Researcher: The target is a phage tail assembly chaperone-like domain-containing protein.

Target sequence: MIIEAILKLNPKAEVSVSGDDINTIVWENGTPPIPKEQILAIIPQVELDIALDNLRAKRNKLLADSDYIVLADSTITPAKKSEWMNYRTALRNLTQGLDTIEKVNNVAYPLKPSK

Starting minibinder: SEEAARAARELRRVLRSLVESPLGRRSIAWALRRRGGFTAEEFVDLVKRYAPDITEEQQKILRDSFRRIPKEKLRELAAQ

Here is the predicted structure of the unmutated complex.
Amino acid sequence: MIIEAILKLNPKAEVSVSGDDINTIVWENGTPPIPKEQILAIIPQVELDIALDNLRAKRNKLLADSDYIVLADSTITPAKKSEWMNYRTALRNLTQGLDTIEKVNNVAYPLKPSK
Amino acid sequence: SEEAARAARELRRVLRSLVESPLGRRSIAWALRRRGGFTAEEFVDLVKRYAPDITEEQQKILRDSFRRIPKEKLRELAAQ
């Protein structure tokens, strides 16, 4: 979390950190030191950012896996195609309102349509 | 070498499929630039933060590739 917190505060930071230990930070190439208190204060947001990024990656894979179904040359019925379009819309909205790690971890995925 | 080039292509392929997060891409680029100060196991642990469902096979590829790829090649990957 320390690296991610530093990079969130200063995307240009050049630092060394060992074992995710705040006491091992070395500021390199003239990078202005960031107070440890400021780094620690942002860690809960970094944890949420990582959890959301991981959920988005999973969501994006499910969208990519279903792309072929909604192509114009698909042979599925119009009713089945609508079910898949609804599924994809639910996926696009999956991360709305998830403002805690608990909400992210407990999110309800839409059910995949049957073949 | 040819082995290093294959390892670099494989590592890039695996990372691109696993890590789409901007924060994750930046953190991993940092790790690739600092191979001498970063163990292969620390690198795999960092990737797992952004791809918690990776397989043991993918973890092995990440470890082996990180150890085998010369620093210059890793820096090229980090710029992408």

Modeller: All structures and binding changes here are computed from modelled interfaces, and none is measured.

Researcher: The first round is D53E, in a binder loop where Asp53 just grazes target Lys58. Would it disrupt binding?

Modeller: Yes, predicted binding suffers, and the variant has no reliable placement on the target. The charge is unchanged, and so faint a contact doesn't explain the loss.

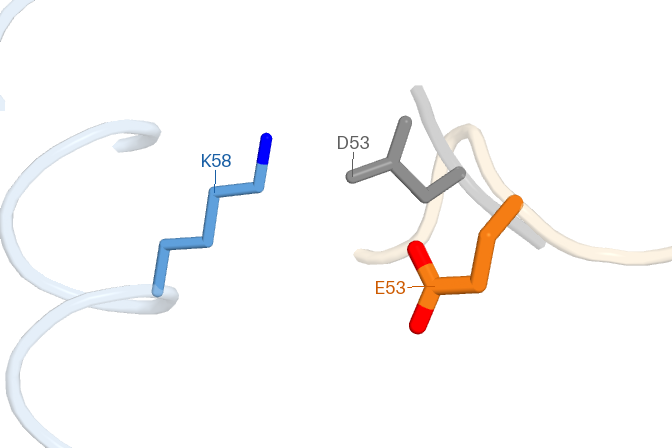
D53E near target Lys58, with the variant laid onto the parent's pose, the old side chain gray, the new one orange and target residues blue. Only one of the repeated predictions is pictured each time, with dashes for its possible hydrogen bonds; the description keeps to bonds found in a majority of the models.

Researcher: Binder Ser27, in helix 2, brushes target Glu4 and Leu7. Where does S27Y land relative to the parent?

Modeller: Below it in the predictions, with the pose uncertain. A tyrosine ring may be too bulky so close to the target's helix.

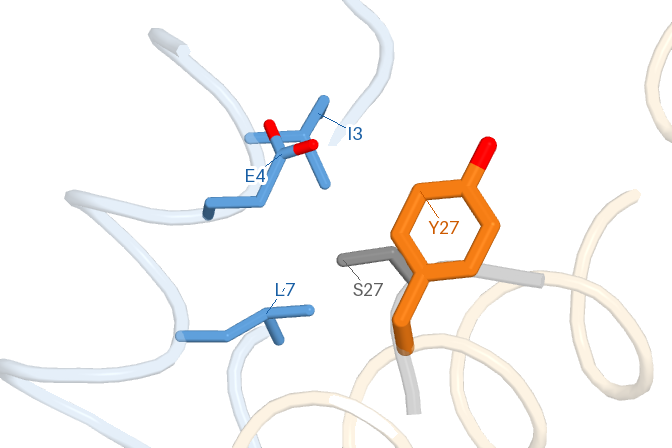
S27Y with target Ile3, Glu4 and Leu7.

Researcher: Leu23, in the same binder helix, lightly touches target Asp49, Ile50 and Asp53. Does L23N lose or gain affinity?

Modeller: It loses predicted affinity, and no dependable pose emerges. A polar amide may be a poor substitute for leucine's hydrophobic surface.

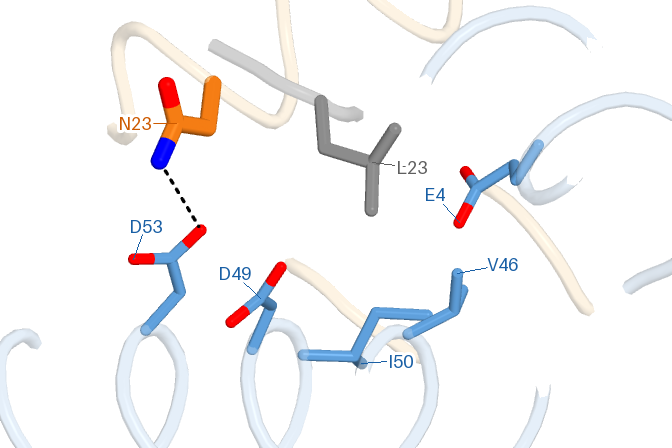
L23N with target Glu4, Val46, Asp49, Ile50 and Asp53.

Researcher: Binder Arg49, in helix 3, forms salt bridges with target Glu4 and Asp20 and a backbone hydrogen bond to Asn54. Is binding gained or reduced with R49Q?

Modeller: Reduced, the model says, and the placement is unclear. Glutamine is neutral, so losing the salt bridges is the likely cost.

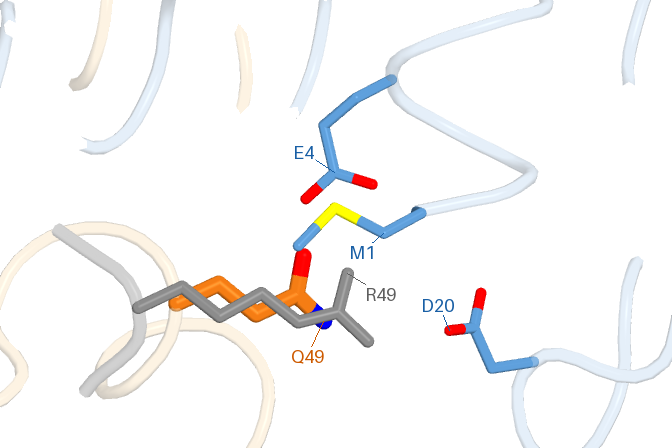
R49Q, laid onto the parent's pose, with target Met1, Glu4 and Asp20.

Researcher: Binder Trp30, in helix 2, rests against target Ile3 and Val15. Would W30F disrupt binding?

Modeller: Yes, as modelled, and no pose can be trusted. Phenylalanine may give up some of tryptophan's contact while adding no hydrogen bond in return.

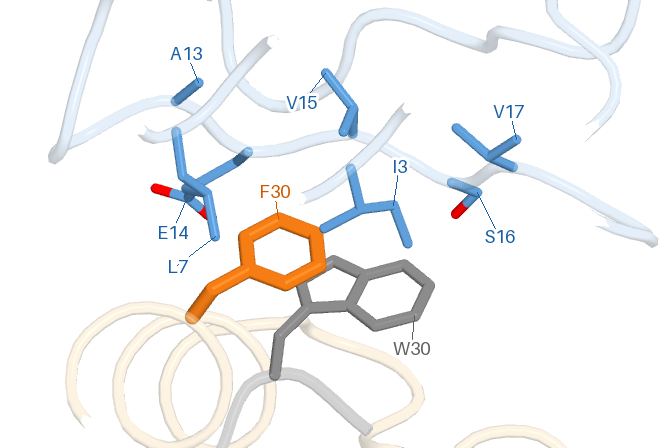
W30F with target Ile3, Leu7 and Ala13 through Val17.

Researcher: Back at binder Arg49, with its two acidic partners, where does R49G land?

Modeller: Below the parent, with no firm predicted pose. Both glycine and glutamine remove the positive charge, which suggests it matters. Glycine may also loosen the helix.

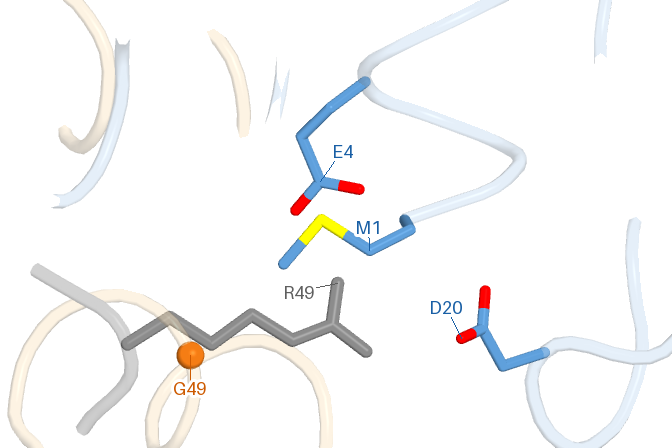
R49G with target Met1, Glu4 and Asp20.

Researcher: Pro52, in a binder loop, skims target Asn54. Does P52I lose or gain affinity?

Modeller: It is predicted to lose affinity, and its position on the target is unresolved. The contact explains little, though proline's rigidity may shape the loop.

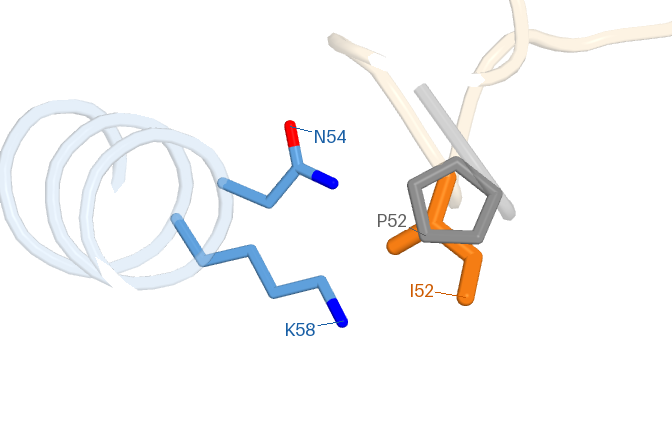
P52I with target Asn54 and Lys58.

Researcher: Binder Arg26, in helix 2, lies against target Leu7. Is binding gained or reduced with R26Y?

Modeller: Computed binding is reduced, without a convincing pose. A stiff ring probably cannot follow the surface as arginine's flexible chain does.

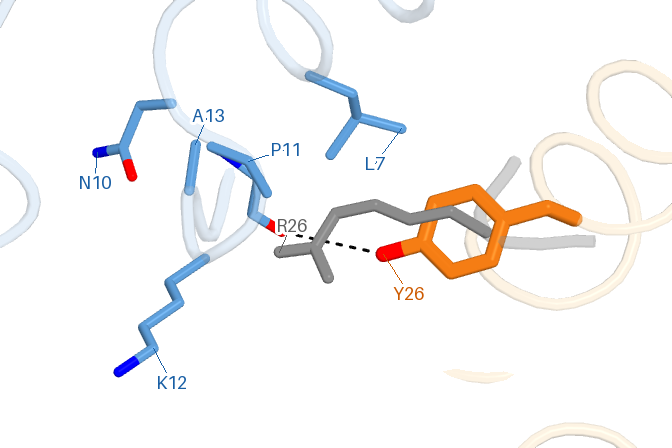
R26Y with target Leu7 and Asn10 through Ala13.

Researcher: Ala51, in a binder loop, makes no lasting target contact. Would A51N disrupt binding?

Modeller: Yes, the prediction is weaker and the placement doubtful. No lost contact accounts for that.

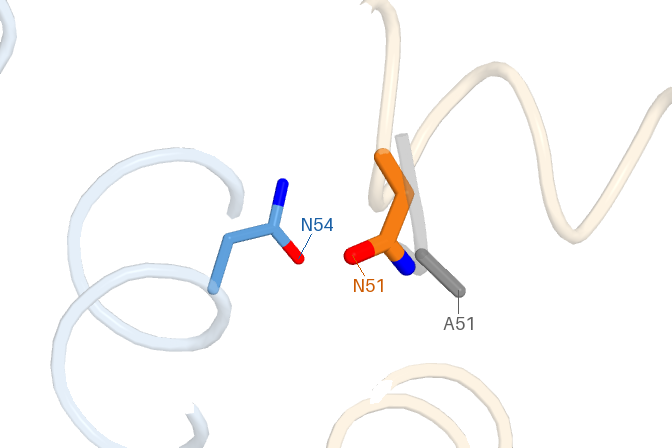
A51N with target Asn54.

Researcher: Where does A51Q, at that same non-contacting position, land?

Modeller: Below the parent, again with no trustworthy modelled pose. Both amides are larger and more polar than alanine, so the binder's own fold may prefer something small here.

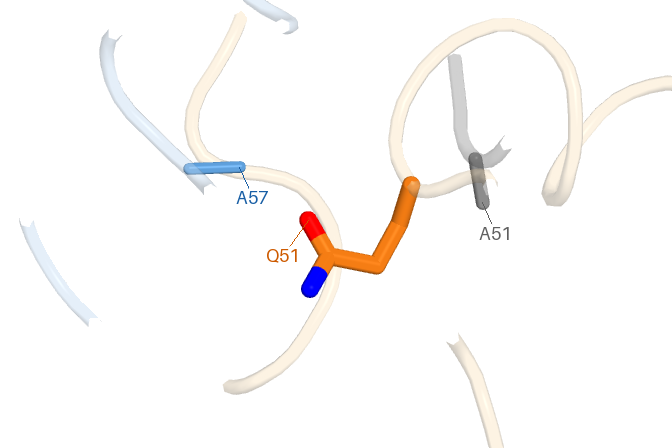
A51Q with target Ala57.

Researcher: W30N replaces the binder tryptophan that leans on target Ile3 and Val15. Does it lose or gain affinity?

Modeller: It gains predicted affinity and becomes the parent. The pose shifts, and Asn30 meets target Leu7 and hydrogen-bonds to the backbone of Val15. A small amide can pair with a strand's backbone in a way phenylalanine cannot, which may explain their different outcomes.

Elsewhere, binder Arg26 gains a hydrogen bond to the Leu7 backbone, Leu23 reaches Lys8, and Glu20 reaches Ala57. In exchange, binder Arg34 loses its salt bridge to Glu28, and Arg49 loses its links to Asp20 and Asn54.

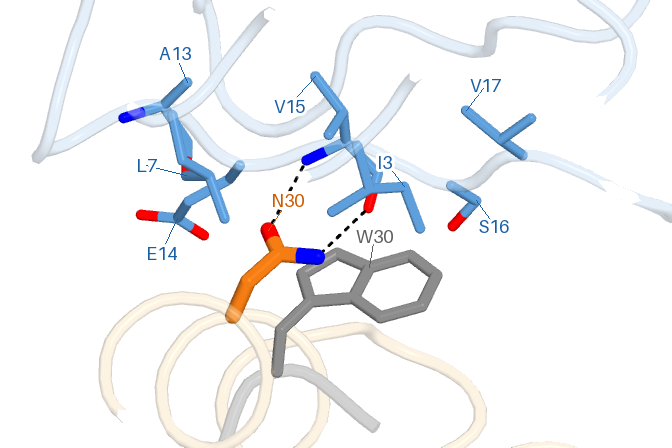
W30N with target Ile3, Leu7 and Ala13 through Val17.

Researcher: Binder Arg13, in helix 1, sits near target Lys58, which is also positive. Is binding gained or reduced with R13L?

Modeller: Gained, by a large predicted margin, so this swap joins W30N in the parent. Leu13 nestles against target Ala57 and Lys58. It probably both relieves the repulsion and covers a nonpolar patch formed by the alanine and lysine's carbon chain. Binder Arg16 now touches Ala57 while Glu20 leaves it, and Ser17 hydrogen-bonds to the backbone of target Asn54.

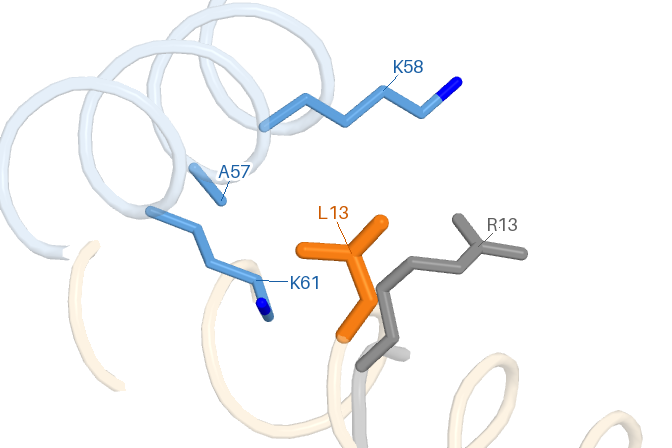
R13L with target Ala57, Lys58 and Lys61.

Researcher: Phe38, in a binder loop, has no consistent contact with the target. Would F38L disrupt binding?

Modeller: Yes, severely in the model. Leu38 makes no lasting contact either, but helix 1 changes partners. Binder Leu13 leaves target Ala57 and Lys58 for Ala64, Arg16 loses Ala57, Glu10 meets Lys61, and Ser17 bonds to Asn60. The effect seems indirect, perhaps because the ring supports the binder's fold.

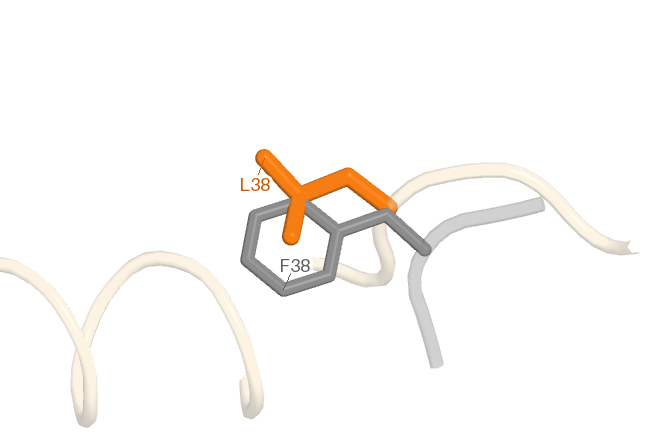
F38L, with no target residue close enough to be drawn.

Researcher: Binder Tyr50, in helix 3, presses on target Ile50 and has a backbone hydrogen bond to Asn54. Where does Y50H land?

Modeller: Far below the parent in predicted binding. His50 keeps the Ile50 contact but loses the hydrogen bond. Binder Leu13 again moves to Ala64 and Arg16 leaves Ala57, and a new salt bridge from binder Glu10 to target Lys61 doesn't compensate. The smaller, more polar ring may hold the pose less well.

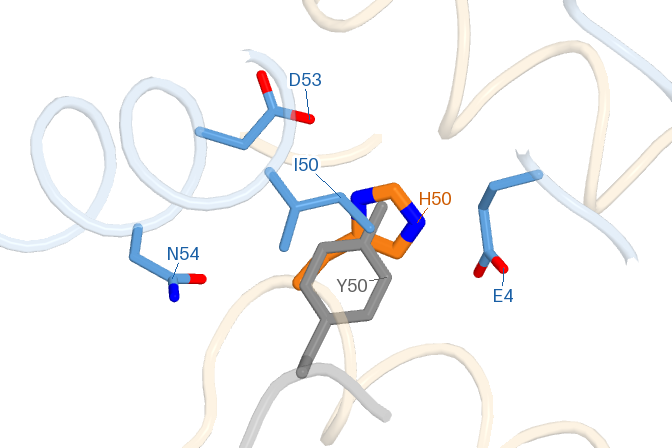
Y50H with target Glu4, Ile50, Asp53 and Asn54.

Researcher: In this parent, binder Ser27 hydrogen-bonds to target Glu4. Does S27A lose or gain affinity?

Modeller: It loses computed affinity. Ala27 only grazes Glu4 and Leu7, and binder Ser17 loses its bond to the Asn54 backbone. Together with the earlier tyrosine, this suggests the position needs both a hydroxyl and a small size.

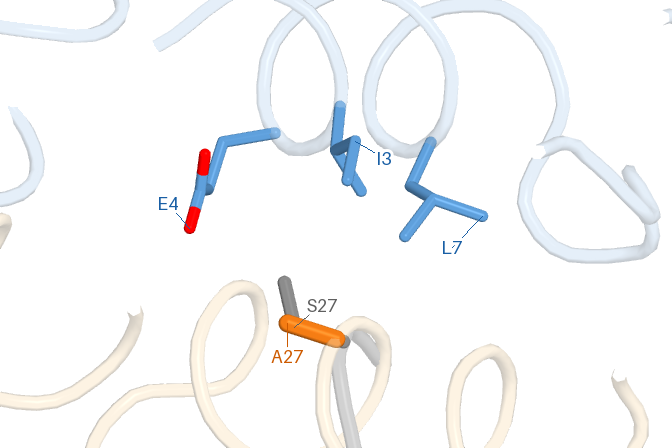
S27A with target Ile3, Glu4 and Leu7.

Researcher: Binder Leu13 covers target Ala57 and Lys58. Is binding gained or reduced with L13I?

Modeller: Reduced, by the prediction. Ile13 sits further along the target helix, on Asn60 and Ala64. Binder Glu10 pairs with Lys61 and Ser17 touches Ala57, but Ser17 loses its hydrogen bonds to Asn54 and Arg16 loses Ala57. Isoleucine is just as nonpolar but branches nearer the backbone, so shape probably matters too.

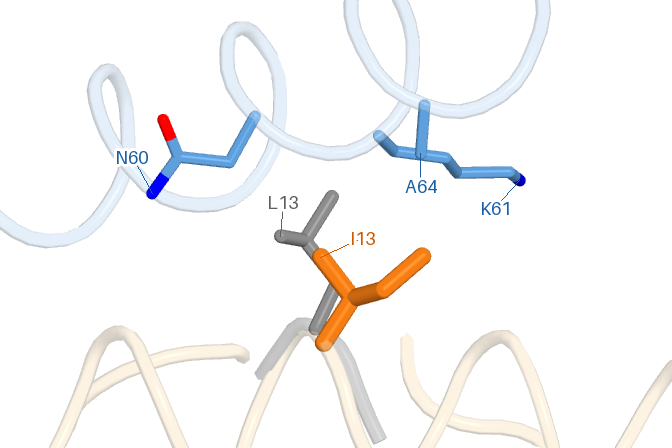
L13I, with the old binder laid onto the new pose, beside target Asn60, Lys61 and Ala64.

Researcher: Ser21, in a binder loop, sits against target Asp53 and hydrogen-bonds to it. Would S21F disrupt binding?

Modeller: Yes, predicted binding falls steeply. Phe21 touches target Asp53, Arg56 and Ala57, but the hydrogen bond is gone and the pose shifts. Binder Arg34 gains salt bridges to Glu14 and Glu28, and Phe38 reaches Ile3, while Leu13 and Arg16 lose their hold around Ala57. The bulky ring likely pushes helix 1 out of place.

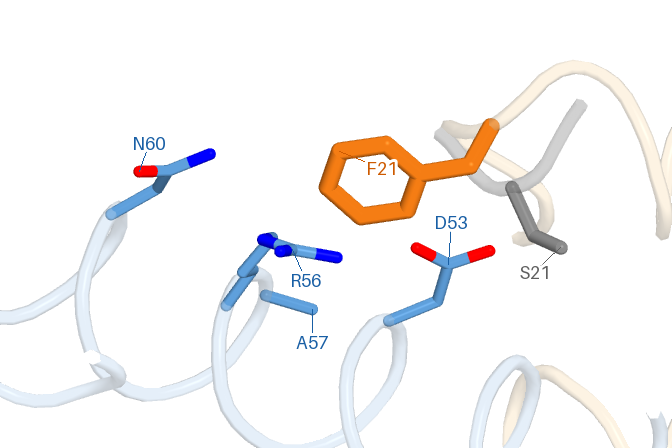
S21F with target Asp53, Arg56, Ala57 and Asn60.

Researcher: Which design is best overall?

Modeller: The one carrying W30N and R13L. It is predicted to bind far better than the start, and its interface is modelled with confidence.

Final sequence: SEEAARAARELRLVLRSLVESPLGRRSIANALRRRGGFTAEEFVDLVKRYAPDITEEQQKILRDSFRRIPKEKLRELAAQ

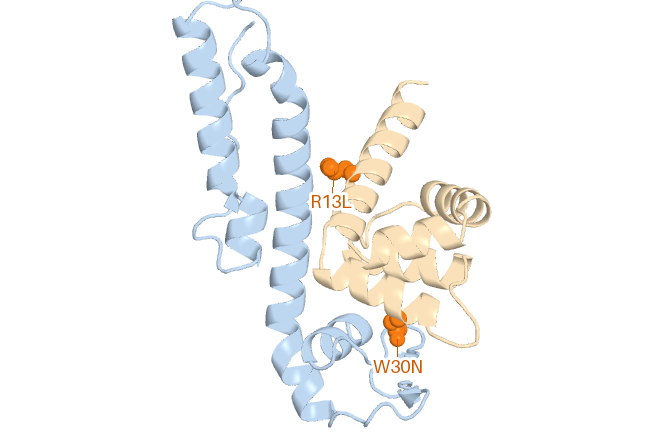
The whole final complex, with the target pale blue, the binder pale orange and the side chains that differ from the start as orange spheres.

Researcher: What does this target want from a binder?

Modeller: Along the target helix running through Ile50 to Lys58, the predictions favor leucine at binder position 13 against Ala57 and Lys58, a small hydrogen-bonding serine at 21 for Asp53, and tyrosine at 50 against Ile50. Binder Arg16, Ser17 and Glu20 add contacts there, though no swap tests them directly.

Around target Glu4 and Leu7, they favor a binder with leucine at 23, a flexible arginine at 26, serine at 27 and a positive charge at 49. Asparagine at 30 bonds to the neighboring target strand, with binder Arg33 and Arg34 also touching the target nearby.

They disfavor a positive charge facing Lys58, aromatic rings at binder positions 21, 26, 27 and 30, and swaps that pull helix 1 from its seat on Ala57, even when new salt bridges appear. They also favor keeping binder Phe38, Ala51, Pro52 and Asp53, because a residue with little or no target contact can still matter.